# Mutating a nanobody against a Verrucomicrobiota nucleotidyltransferase domain protein

Target sequence: MSVEGISELKETAVAYQAAVQFPALNDPRYPVHRVARSLDPYLRVIVERFQPERIILFGSYAYGQPDEHSDFDLLIIRRNIISEKASNMEIAGAFWDVPGQRPSFTILSKTPERIADRLAVKSPFYEEILGKGLEVYVAS

Starting nanobody (VHH): EVQLVESGGGLVQAGGSLRLFCAASGFTSDDYTAAWLRQAPGKRREWVALIDADGDTAYADSVKDRFTISRDNAKNTVSLQMNSLKPEDTAIYFCARLDAGNNTLWGQGTQVTVSS

Modelled complex:
């Protein structure tokens, strides 16, 4: 492989490494592994466009028995949002960029501070999500 | 069977304005989210605007402050006001709806061409 070929491979590798991967979706302990291809492109849209700190899958695809009508339930922890509703709307809009049949989603946007507040009061809902959910993305 | 039909497309000079309309035929409920999307030649389809059943809106960064989505439930229409148009806004524009049952409906598209 020539020096020019090595340089081009490094540039391609940097571009590919900038494209996020979601290996947690393939863990066979979680029901989502059977449908990882359906969720993966949506997670990529979220990370690339909105740069969240964390994404956690909860509900039946993480720790239940999903069926064909089940939602992908996502907790998206993000800084500097105008409001939780506005963040959810932007994300839902960007999902239209994914081709093919759209799965059903439930999207919860929260700031890290709001999550910390909910955990400080021992919210059962957030303790379950953060304790049993599948962390599909964490920013470095 | 419900169908979406776009209208209002055409040729406009840069800096100009157009208003697109999306009408639904047949009986529908107001419990839907509507979107406008566009596809430029050789490019992937991209969303541009979203409006939910409560009337709240969101926009892609490329059109924010230039485009306005609105809905008129009495006429069962959704519209897109496009101001300060640029040649890069040239595309086929599609309206779409996502109903409460997660069913998607698509219009056939209308061409918008912005000349320099």
């Amino acid at each position: 492989m020539s020096v020019e070929g090595i340089s081009e491979l490094k540039e391609t590798a940097v571009a590919y490494q900038a494209a996020v991967q979601f290996p947690a979706l393939n863990d066979p302990r979680y029901p989502v592994h059977r449908v990882a291809r359906s969720l993966d492109p949506y997670l990529r849209v979220i990370v690339e466009r909105f740069q969240p700190e964390r994404i956690i899958l909860f509900g039946s695809y993480a720790y239940g028995q999903p069926d064909e009508h089940s939602d992908f339930d996502l907790l998206i922890i993000r800084r500097n949002i105008i409001s939780e509703k506005a963040s959810n709307m932007e994300i839902a809009g960007a999902f239209w960029d994914v081709p093919g049949q759209r799965p059903s989603f439930t999207i919860l946007s929260k700031t890290p501070e709001r999550i910390a507040d909910r955990l400080a009061v021992k919210s059962p809902f957030y303790e379950e999500i953060l304790g049993k959910g599948l962390e599909v993305y964490v920013a470095s | 069977e419900v169908q979406l039909v776009e209208s209002g497309g055409g040729l406009v000079q840069a800096g100009g304005s157009l208003r697109l309309f999306c009408a639904a035929s047949g009986f529908t409920s107001d419990d839907y989210t509507a979107a406008w999307l566009r596809q430029a030649p050789g490019k992937r389809r991209e969303w541009v605007a979203l409006i939910d059943a409560d009337g709240d809106t969101a926009y892609a960064d490329s059109v924010k402050d230039r485009f306005t989505i609105s809905r008129d439930n009495a006429k069962n229409t959704v519209s897109l006001q496009m101001n300060s148009l640029k040649p890069e806004d040239t595309a086929i524009y599609f309206c779409a709806r996502l109903d409460a049952g997660n069913n998607t409906l698509w219009g056939q598209g209308t061409q918008v061409t912005v000349s320099s």

The target is a polymerase beta nucleotidyltransferase domain-containing protein from Verrucomicrobiota, or possibly one domain of it. The site runs along a helical stretch from Lys85 to Asp97, then continues through a loop carrying Arg102 and Pro103 to Ser104 on a strand. Numbering is sequential along each chain and follows no antibody scheme.

In the starting design, target Trp96 is surrounded by binder Ala35, Leu37, Ala96, Leu98, Thr104 and Trp106. The binder's CDR2 lays Leu50 and Ala58 against the helix around target Met89, and its Asp52, Asp54 and Asp56 form salt bridges with target Lys85. Framework Trp47 covers target Gly93, while Asn102 in CDR3 hydrogen-bonds to target Ser104 and the Arg102 backbone.

Every structure and effect described here comes from a computed prediction, and none is measured.

## A58V/D99E/G101S

The first candidate, A58V/D99E/G101S, comes out behind the starting design in the prediction. In CDR2, Val58 keeps alanine's contacts with target Met89 and Glu90 and adds Ala86. Binder Asp56 picks up Met89, but binder Leu50 loses both Met89 and Ala92. CDR3 positions 99 and 101 make no lasting contact before or after. Valine may shift how CDR2 sits on the helix, though no mutation is isolated here.

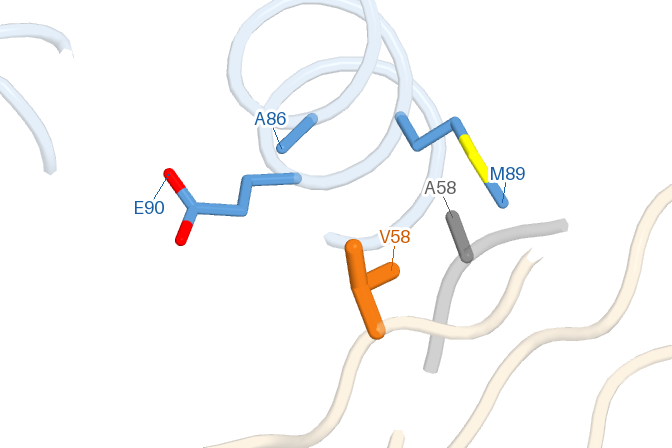
A58V, with the old side chain in gray, the new one in orange, and target Ala86, Met89 and Glu90 in blue. Only one of the repeated predictions is pictured each time, with dashes for its possible hydrogen bonds; the text follows the consensus of the predictions, so the two can differ.

## A35V/L50R/T57S

With A35V/L50R/T57S, predicted binding is much weaker than for the starting design. The complex cannot be modelled reliably, so only the old contacts offer clues. Binder Ala35 touches target Trp96, Thr57 only grazes target Met89, and Leu50 lies on target Met89, Ala92 and Gly93. A long, charged arginine on that nonpolar patch is a plausible cause, although the three mutations come together.

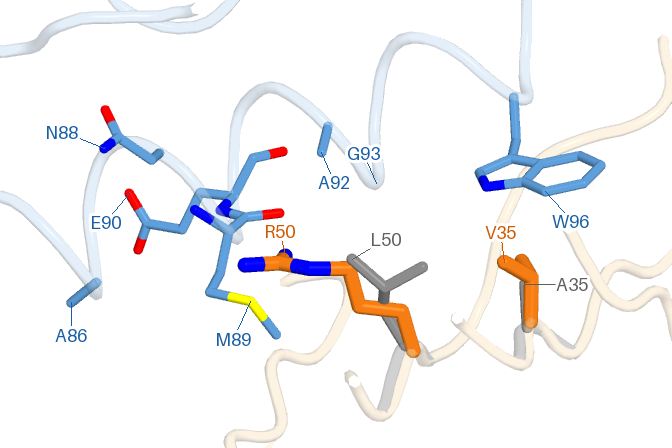
L50R and A35V laid onto the earlier design's pose, near target Met89, Ala92, Gly93 and Trp96.

## A35V

On its own, A35V increases predicted affinity, and this candidate becomes the best design so far. The CDR1 side chain contacts target Trp96 both before and after, and valine's two extra methyl groups probably fill space beside the indole ring. Elsewhere, a contact with target Met89 passes from binder Leu50 to Asp56. The result also points away from Val35 as the cause of the previous loss.

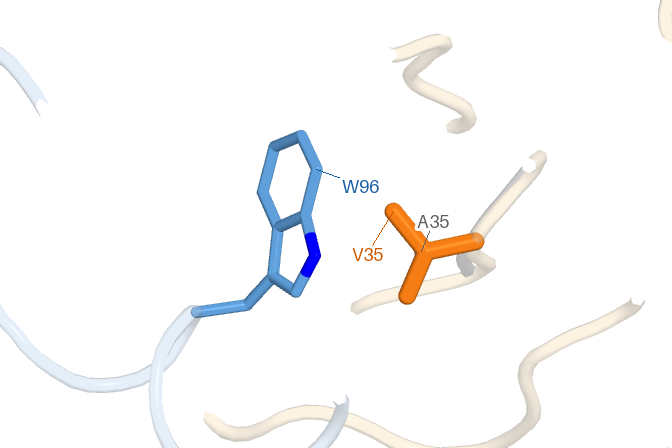
A35V beside target Trp96.

## L98R

Adding L98R to the Val35 design leaves computed binding about level, so leucine stays. In CDR3, Arg98 preserves the contact with target Trp96, reaches target Arg102, and hydrogen-bonds to the backbone of Arg102 and Pro103. It also brings two positive charges together, and binder Asn102 loses its packing against target Ser104. These gains and costs may roughly cancel.

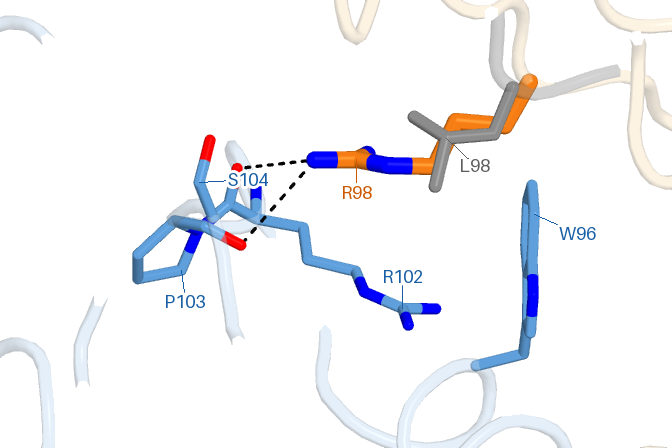
L98R with target Trp96, Arg102, Pro103 and Ser104.

## V35A/L98R/G101D

The combination V35A/L98R/G101D is predicted to destabilize the complex relative to the Val35 design. Binder Arg98 again lies against target Trp96 and the like-charged Arg102, now without the backbone hydrogen bonds, and binder Asp101 finds no steady partner. Binder Trp47 gains contact with Trp96, and Leu50 with target Met89. Ala35 still touches Trp96, but giving up the valine, which helps on its own, likely accounts for some of the loss.

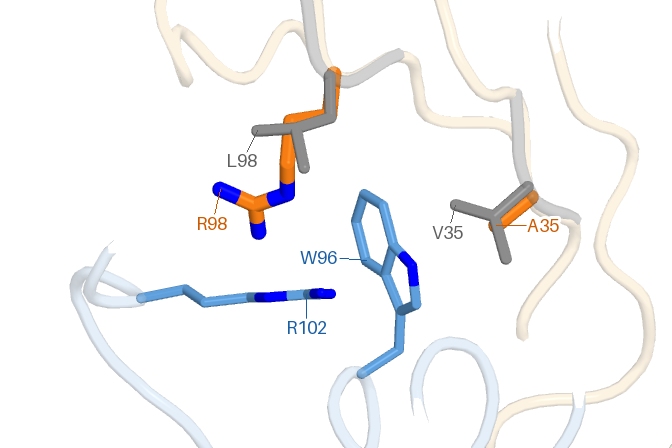
L98R and V35A with target Trp96 and Arg102.

## D56P

D56P sends computed binding sharply down. Proline at this CDR2 position still rests against target Lys85 and Met89, but it cannot replace aspartate's salt bridge to Lys85, and the bridge from binder Asp52 disappears too. Proline also restricts the backbone and lacks an amide hydrogen, so a distorted loop may add to the cost of the missing charge.

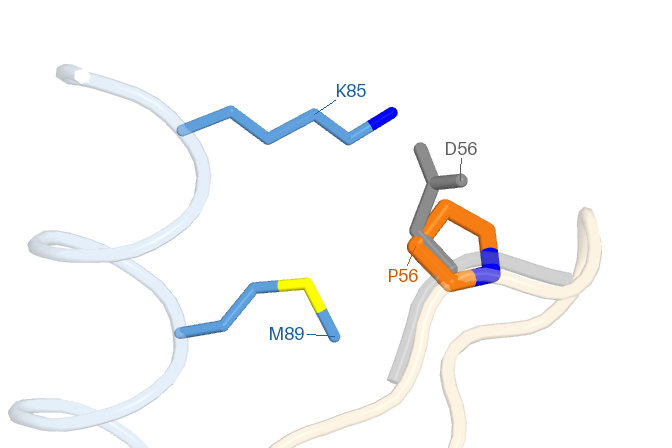
D56P next to target Lys85 and Met89.

## G101D

G101D alone makes no appreciable difference to predicted affinity and is not kept. Neither glycine nor aspartate at this CDR3 position holds a contact with the target, which fits the result. Binder Ala58 loses its contact with target Glu90 at no evident cost.

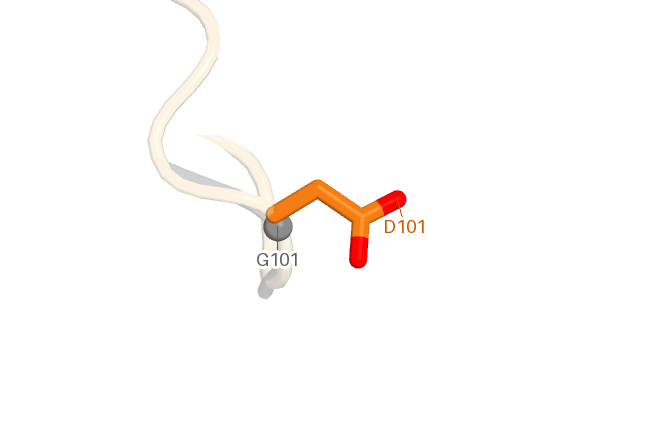
G101D, with no target residue close enough to be drawn.

## L98F

The L98F candidate falls far behind the Val35 design in the prediction. Phenylalanine contacts target Trp96 as leucine does, and the only contact lost is between binder Ala58 and target Glu90, which G101D loses harmlessly. The contacts therefore do not explain the drop. One possibility is that a broad, rigid ring fits poorly where the more flexible leucine and arginine can adapt.

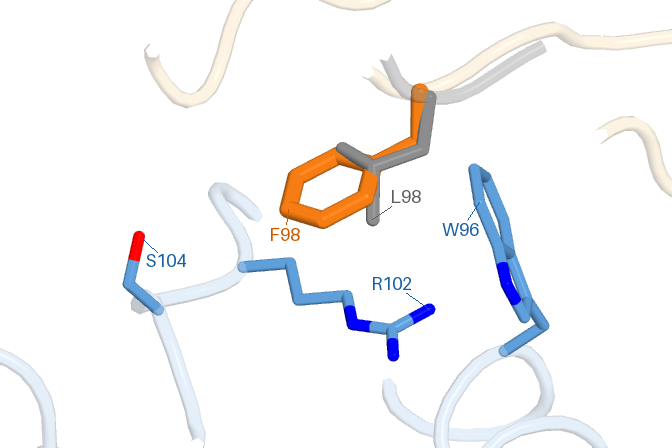
L98F among target Trp96, Arg102 and Ser104.

## A53S/D54Q/T104E

With A53S/D54Q/T104E, predicted binding is stronger, and all three mutations join Val35 in the best design so far. In CDR2, position 53 has no steady target contact either way, and Gln54 trades aspartate's salt bridge for a glancing contact with target Lys85. In CDR3, Glu104 lies against target Trp96, as threonine does.

No new contact accounts for the gain. A negative charge near target Arg102 could help, but none of the three can be credited separately. The Asp54 salt bridge does appear dispensable in this combination.

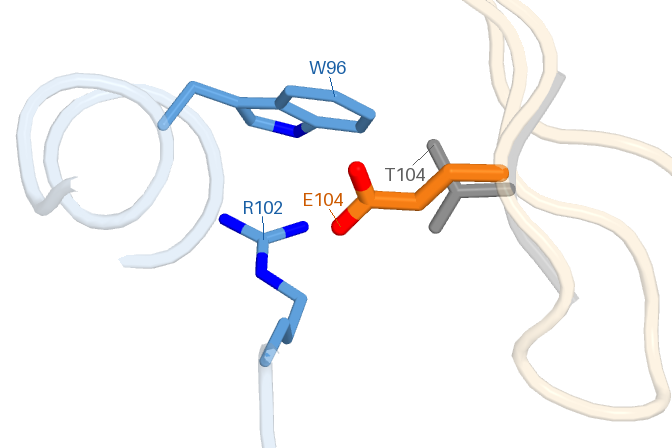
T104E with target Trp96 and Arg102.

## G101D alongside Ser53, Gln54 and Glu104

When G101D is made on this updated design, computed binding again holds steady. Binder position 101 still has no lasting contact with the target, so an added charge appears to have little to act on. Glycine is retained.

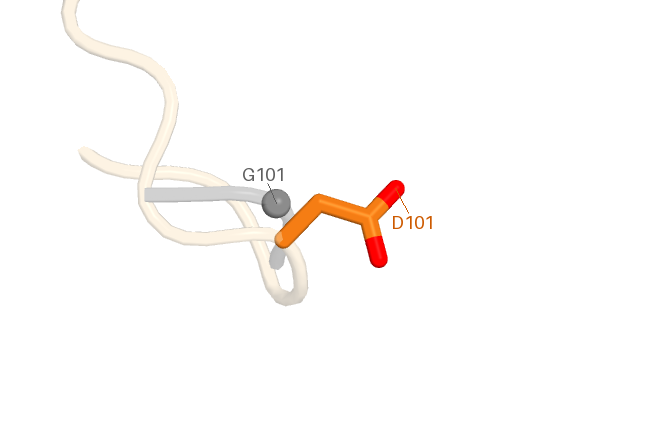
G101D, with no target residue near enough to show.

## E104V

E104V comes out roughly even with the best design so far in the prediction, and glutamate stays. Valine maintains the packing against target Trp96 while removing the charge. This suggests that the charge at binder position 104 is not essential in this design, and it cautions against attributing the earlier triple mutation's gain to electrostatics.

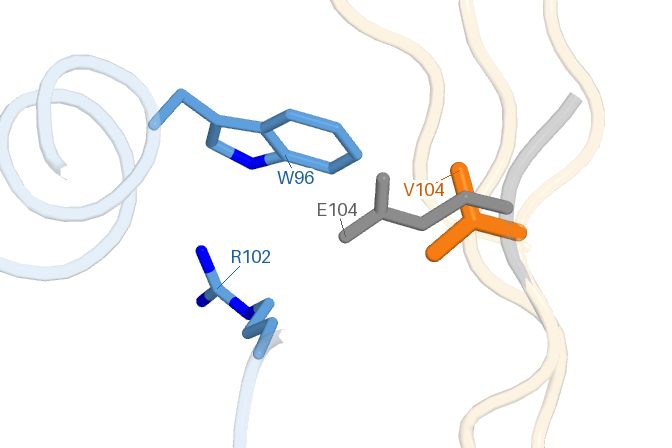
E104V with target Trp96 and Arg102.

## E104L

With E104L, predicted affinity decreases. Leucine also touches target Trp96, but the surrounding interface loosens: binder Leu98 comes off Trp96, binder Arg45 loses a hydrogen bond to the Trp96 backbone, and binder Leu50 leaves target Ala92. Since valine is tolerated, shape is a likelier problem than hydrophobicity. Leucine carries its nonpolar branch farther from the backbone and may crowd its neighbours.

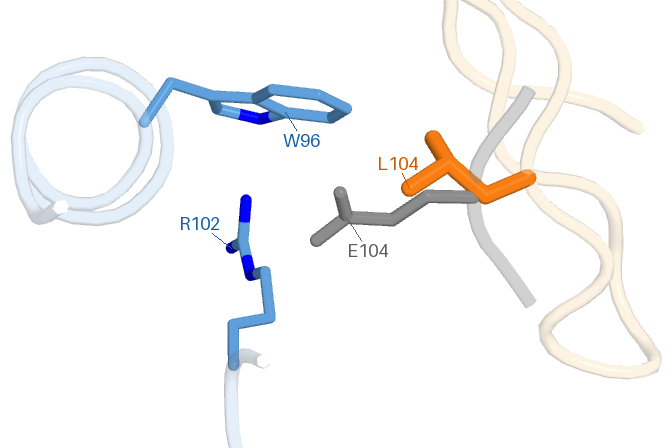
E104L beside target Trp96 and Arg102.

## V35F

V35F is predicted to destabilize the complex severely. Binder Val35 sits against target Trp96, and with phenylalanine there is no dependable model of the bound nanobody. Taken together, the variants at this position suggest a size limit: alanine leaves room, valine fills it, and phenylalanine probably takes space that the target's indole needs.

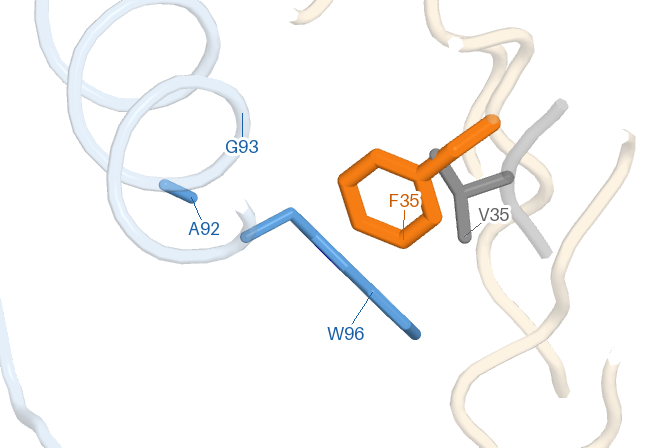
V35F with target Ala92, Gly93 and Trp96.

## A96M

After A96M, computed binding goes down steeply. The new methionine in CDR3 still contacts target Trp96, but binder Leu50 loses target Ala92, and binder Asn102 loses both its hydrogen bond to the target Arg102 backbone and its packing against Ser104. Losses on both sides of the tryptophan suggest that the longer side chain props the two surfaces apart.

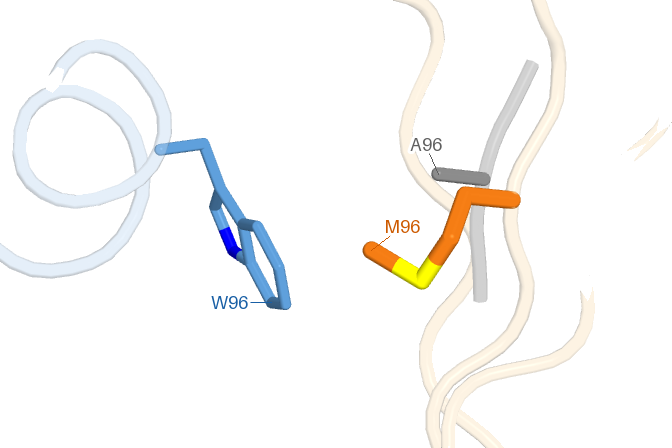
The binder's A96M beside target Trp96.

## E104Y

E104Y gives weaker predicted binding than the best design so far. Tyrosine keeps the contact with target Trp96, adds target Gln101, and hydrogen-bonds to the target Arg102 backbone. Meanwhile, binder Asn102 loses its own bond to that backbone and its packing against target Ser104. Like leucine at this position, the bulky ring seems to fit at its neighbours' expense.

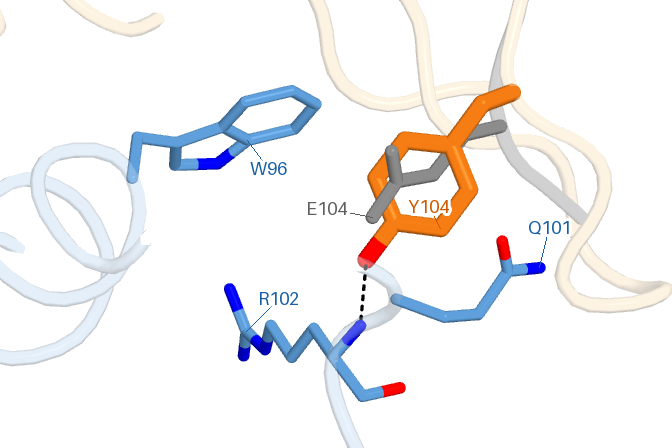
E104Y with target Trp96, Gln101 and Arg102.

## L50K/D56G/T57V

For L50K/D56G/T57V, predicted affinity decreases greatly, and no reliable binding arrangement emerges. These CDR2 mutations replace Leu50, which touches target Ala92, and Asp56, which pairs with target Lys85 and leans on Met89. Binder Thr57 has only a marginal contact to lose. Either a charge on the nonpolar patch or a missing salt bridge could be damaging, and this candidate cannot separate them.

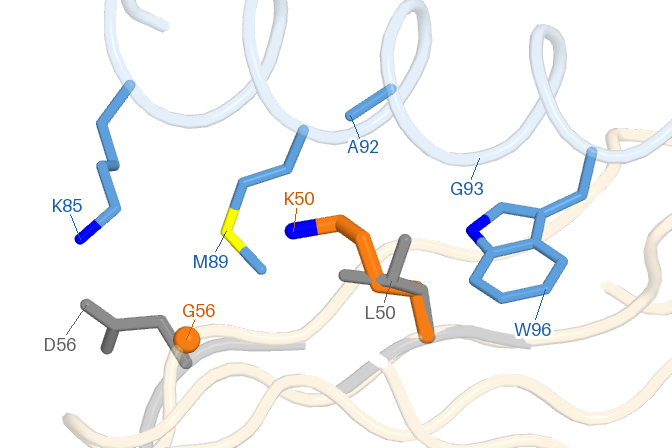
L50K and D56G laid onto the earlier design's pose, near target Lys85, Met89, Ala92 and Gly93.

## L50P

L50P also lands far behind in the prediction, with the nanobody's placement left uncertain. Proline would shorten the side chain that reaches target Ala92, and it may disturb the strand leading into CDR2. Every candidate that replaces Leu50 fares badly, though this single mutation cannot distinguish lost packing from a strained backbone.

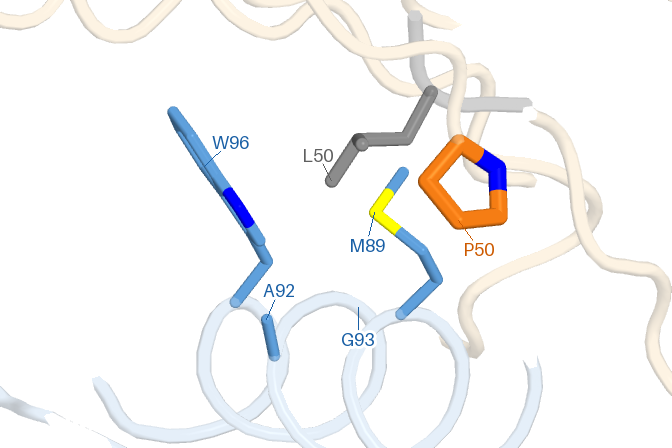
L50P with target Met89, Ala92, Gly93 and Trp96.

## L98R alongside Ser53, Gln54 and Glu104

Made on the design carrying A35V/A53S/D54Q/T104E, L98R is predicted to stabilize the complex and is kept. Leucine here already touches target Trp96 and Arg102. Arginine retains both contacts and adds hydrogen bonds to the target backbone at Arg102 and Pro103, while binder Glu104 gains a salt bridge to Arg102. In exchange, binder Arg45 and Asn102 lose their bonds to the target backbone, and Asn102 no longer packs against target Ser104.

The same mutation is neutral in the earlier design with Thr104. A reasonable inference is that Glu104 offsets the repulsion between the two arginines, letting the hydrogen bonds pay off, although binder positions 53 and 54 also differ between the two designs.

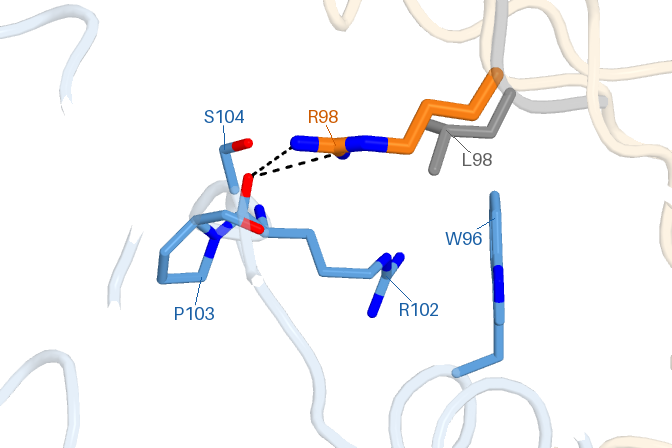
L98R beside target Trp96, Arg102, Pro103 and Ser104.

## A35V/A53S/D54Q/L98R/T104E

The best design overall carries A35V/A53S/D54Q/L98R/T104E. Its predicted binding is much stronger than that of the starting nanobody, and its interface is modelled with confidence.

Final sequence: EVQLVESGGGLVQAGGSLRLFCAASGFTSDDYTAVWLRQAPGKRREWVALIDSQGDTAYADSVKDRFTISRDNAKNTVSLQMNSLKPEDTAIYFCARRDAGNNELWGQGTQVTVSS

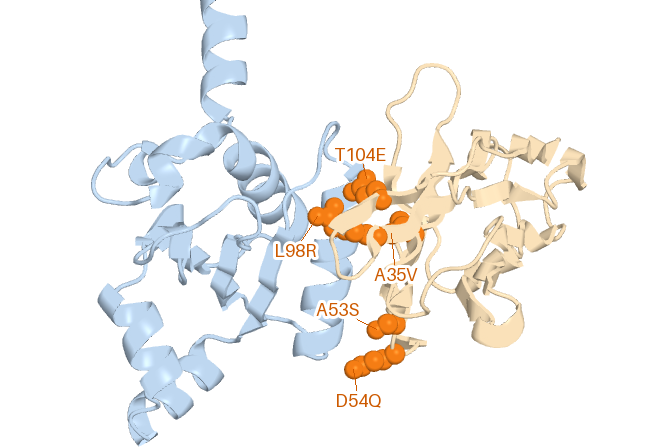
The whole final complex, with the target in pale blue, the binder in pale orange, and side chains that differ from the start as orange spheres.

## What this target wants from a binder

The predictions favor a closely fitted pocket for target Trp96, lined by binder Val35, Leu37, Ala96 and Trp106 and the side chains at 98 and 104. Valine suits position 35 best of those tried, and position 96 does better kept small. Phenylalanine at 35 or 98, methionine at 96, and leucine or tyrosine at 104 all lower predicted affinity, so extra bulk around the indole is best avoided.

Along the helix, the predictions favor keeping binder Leu50 against target Ala92, with Trp47 and Ala58 nearby, and acidic side chains at 52 and 56 to pair with target Lys85. Candidates with proline at 50 or 56, or a positive charge at 50, fare poorly. Binder position 54 can do without its acid in the combination tested, and position 101 accepts glycine or aspartate.

At the target's loop, the favored arrangement is binder Arg98 hydrogen-bonding to the backbone, with binder Glu104 close by to pair with target Arg102. The arginine improves computed binding only in the design that also has this glutamate, so the two are best considered together.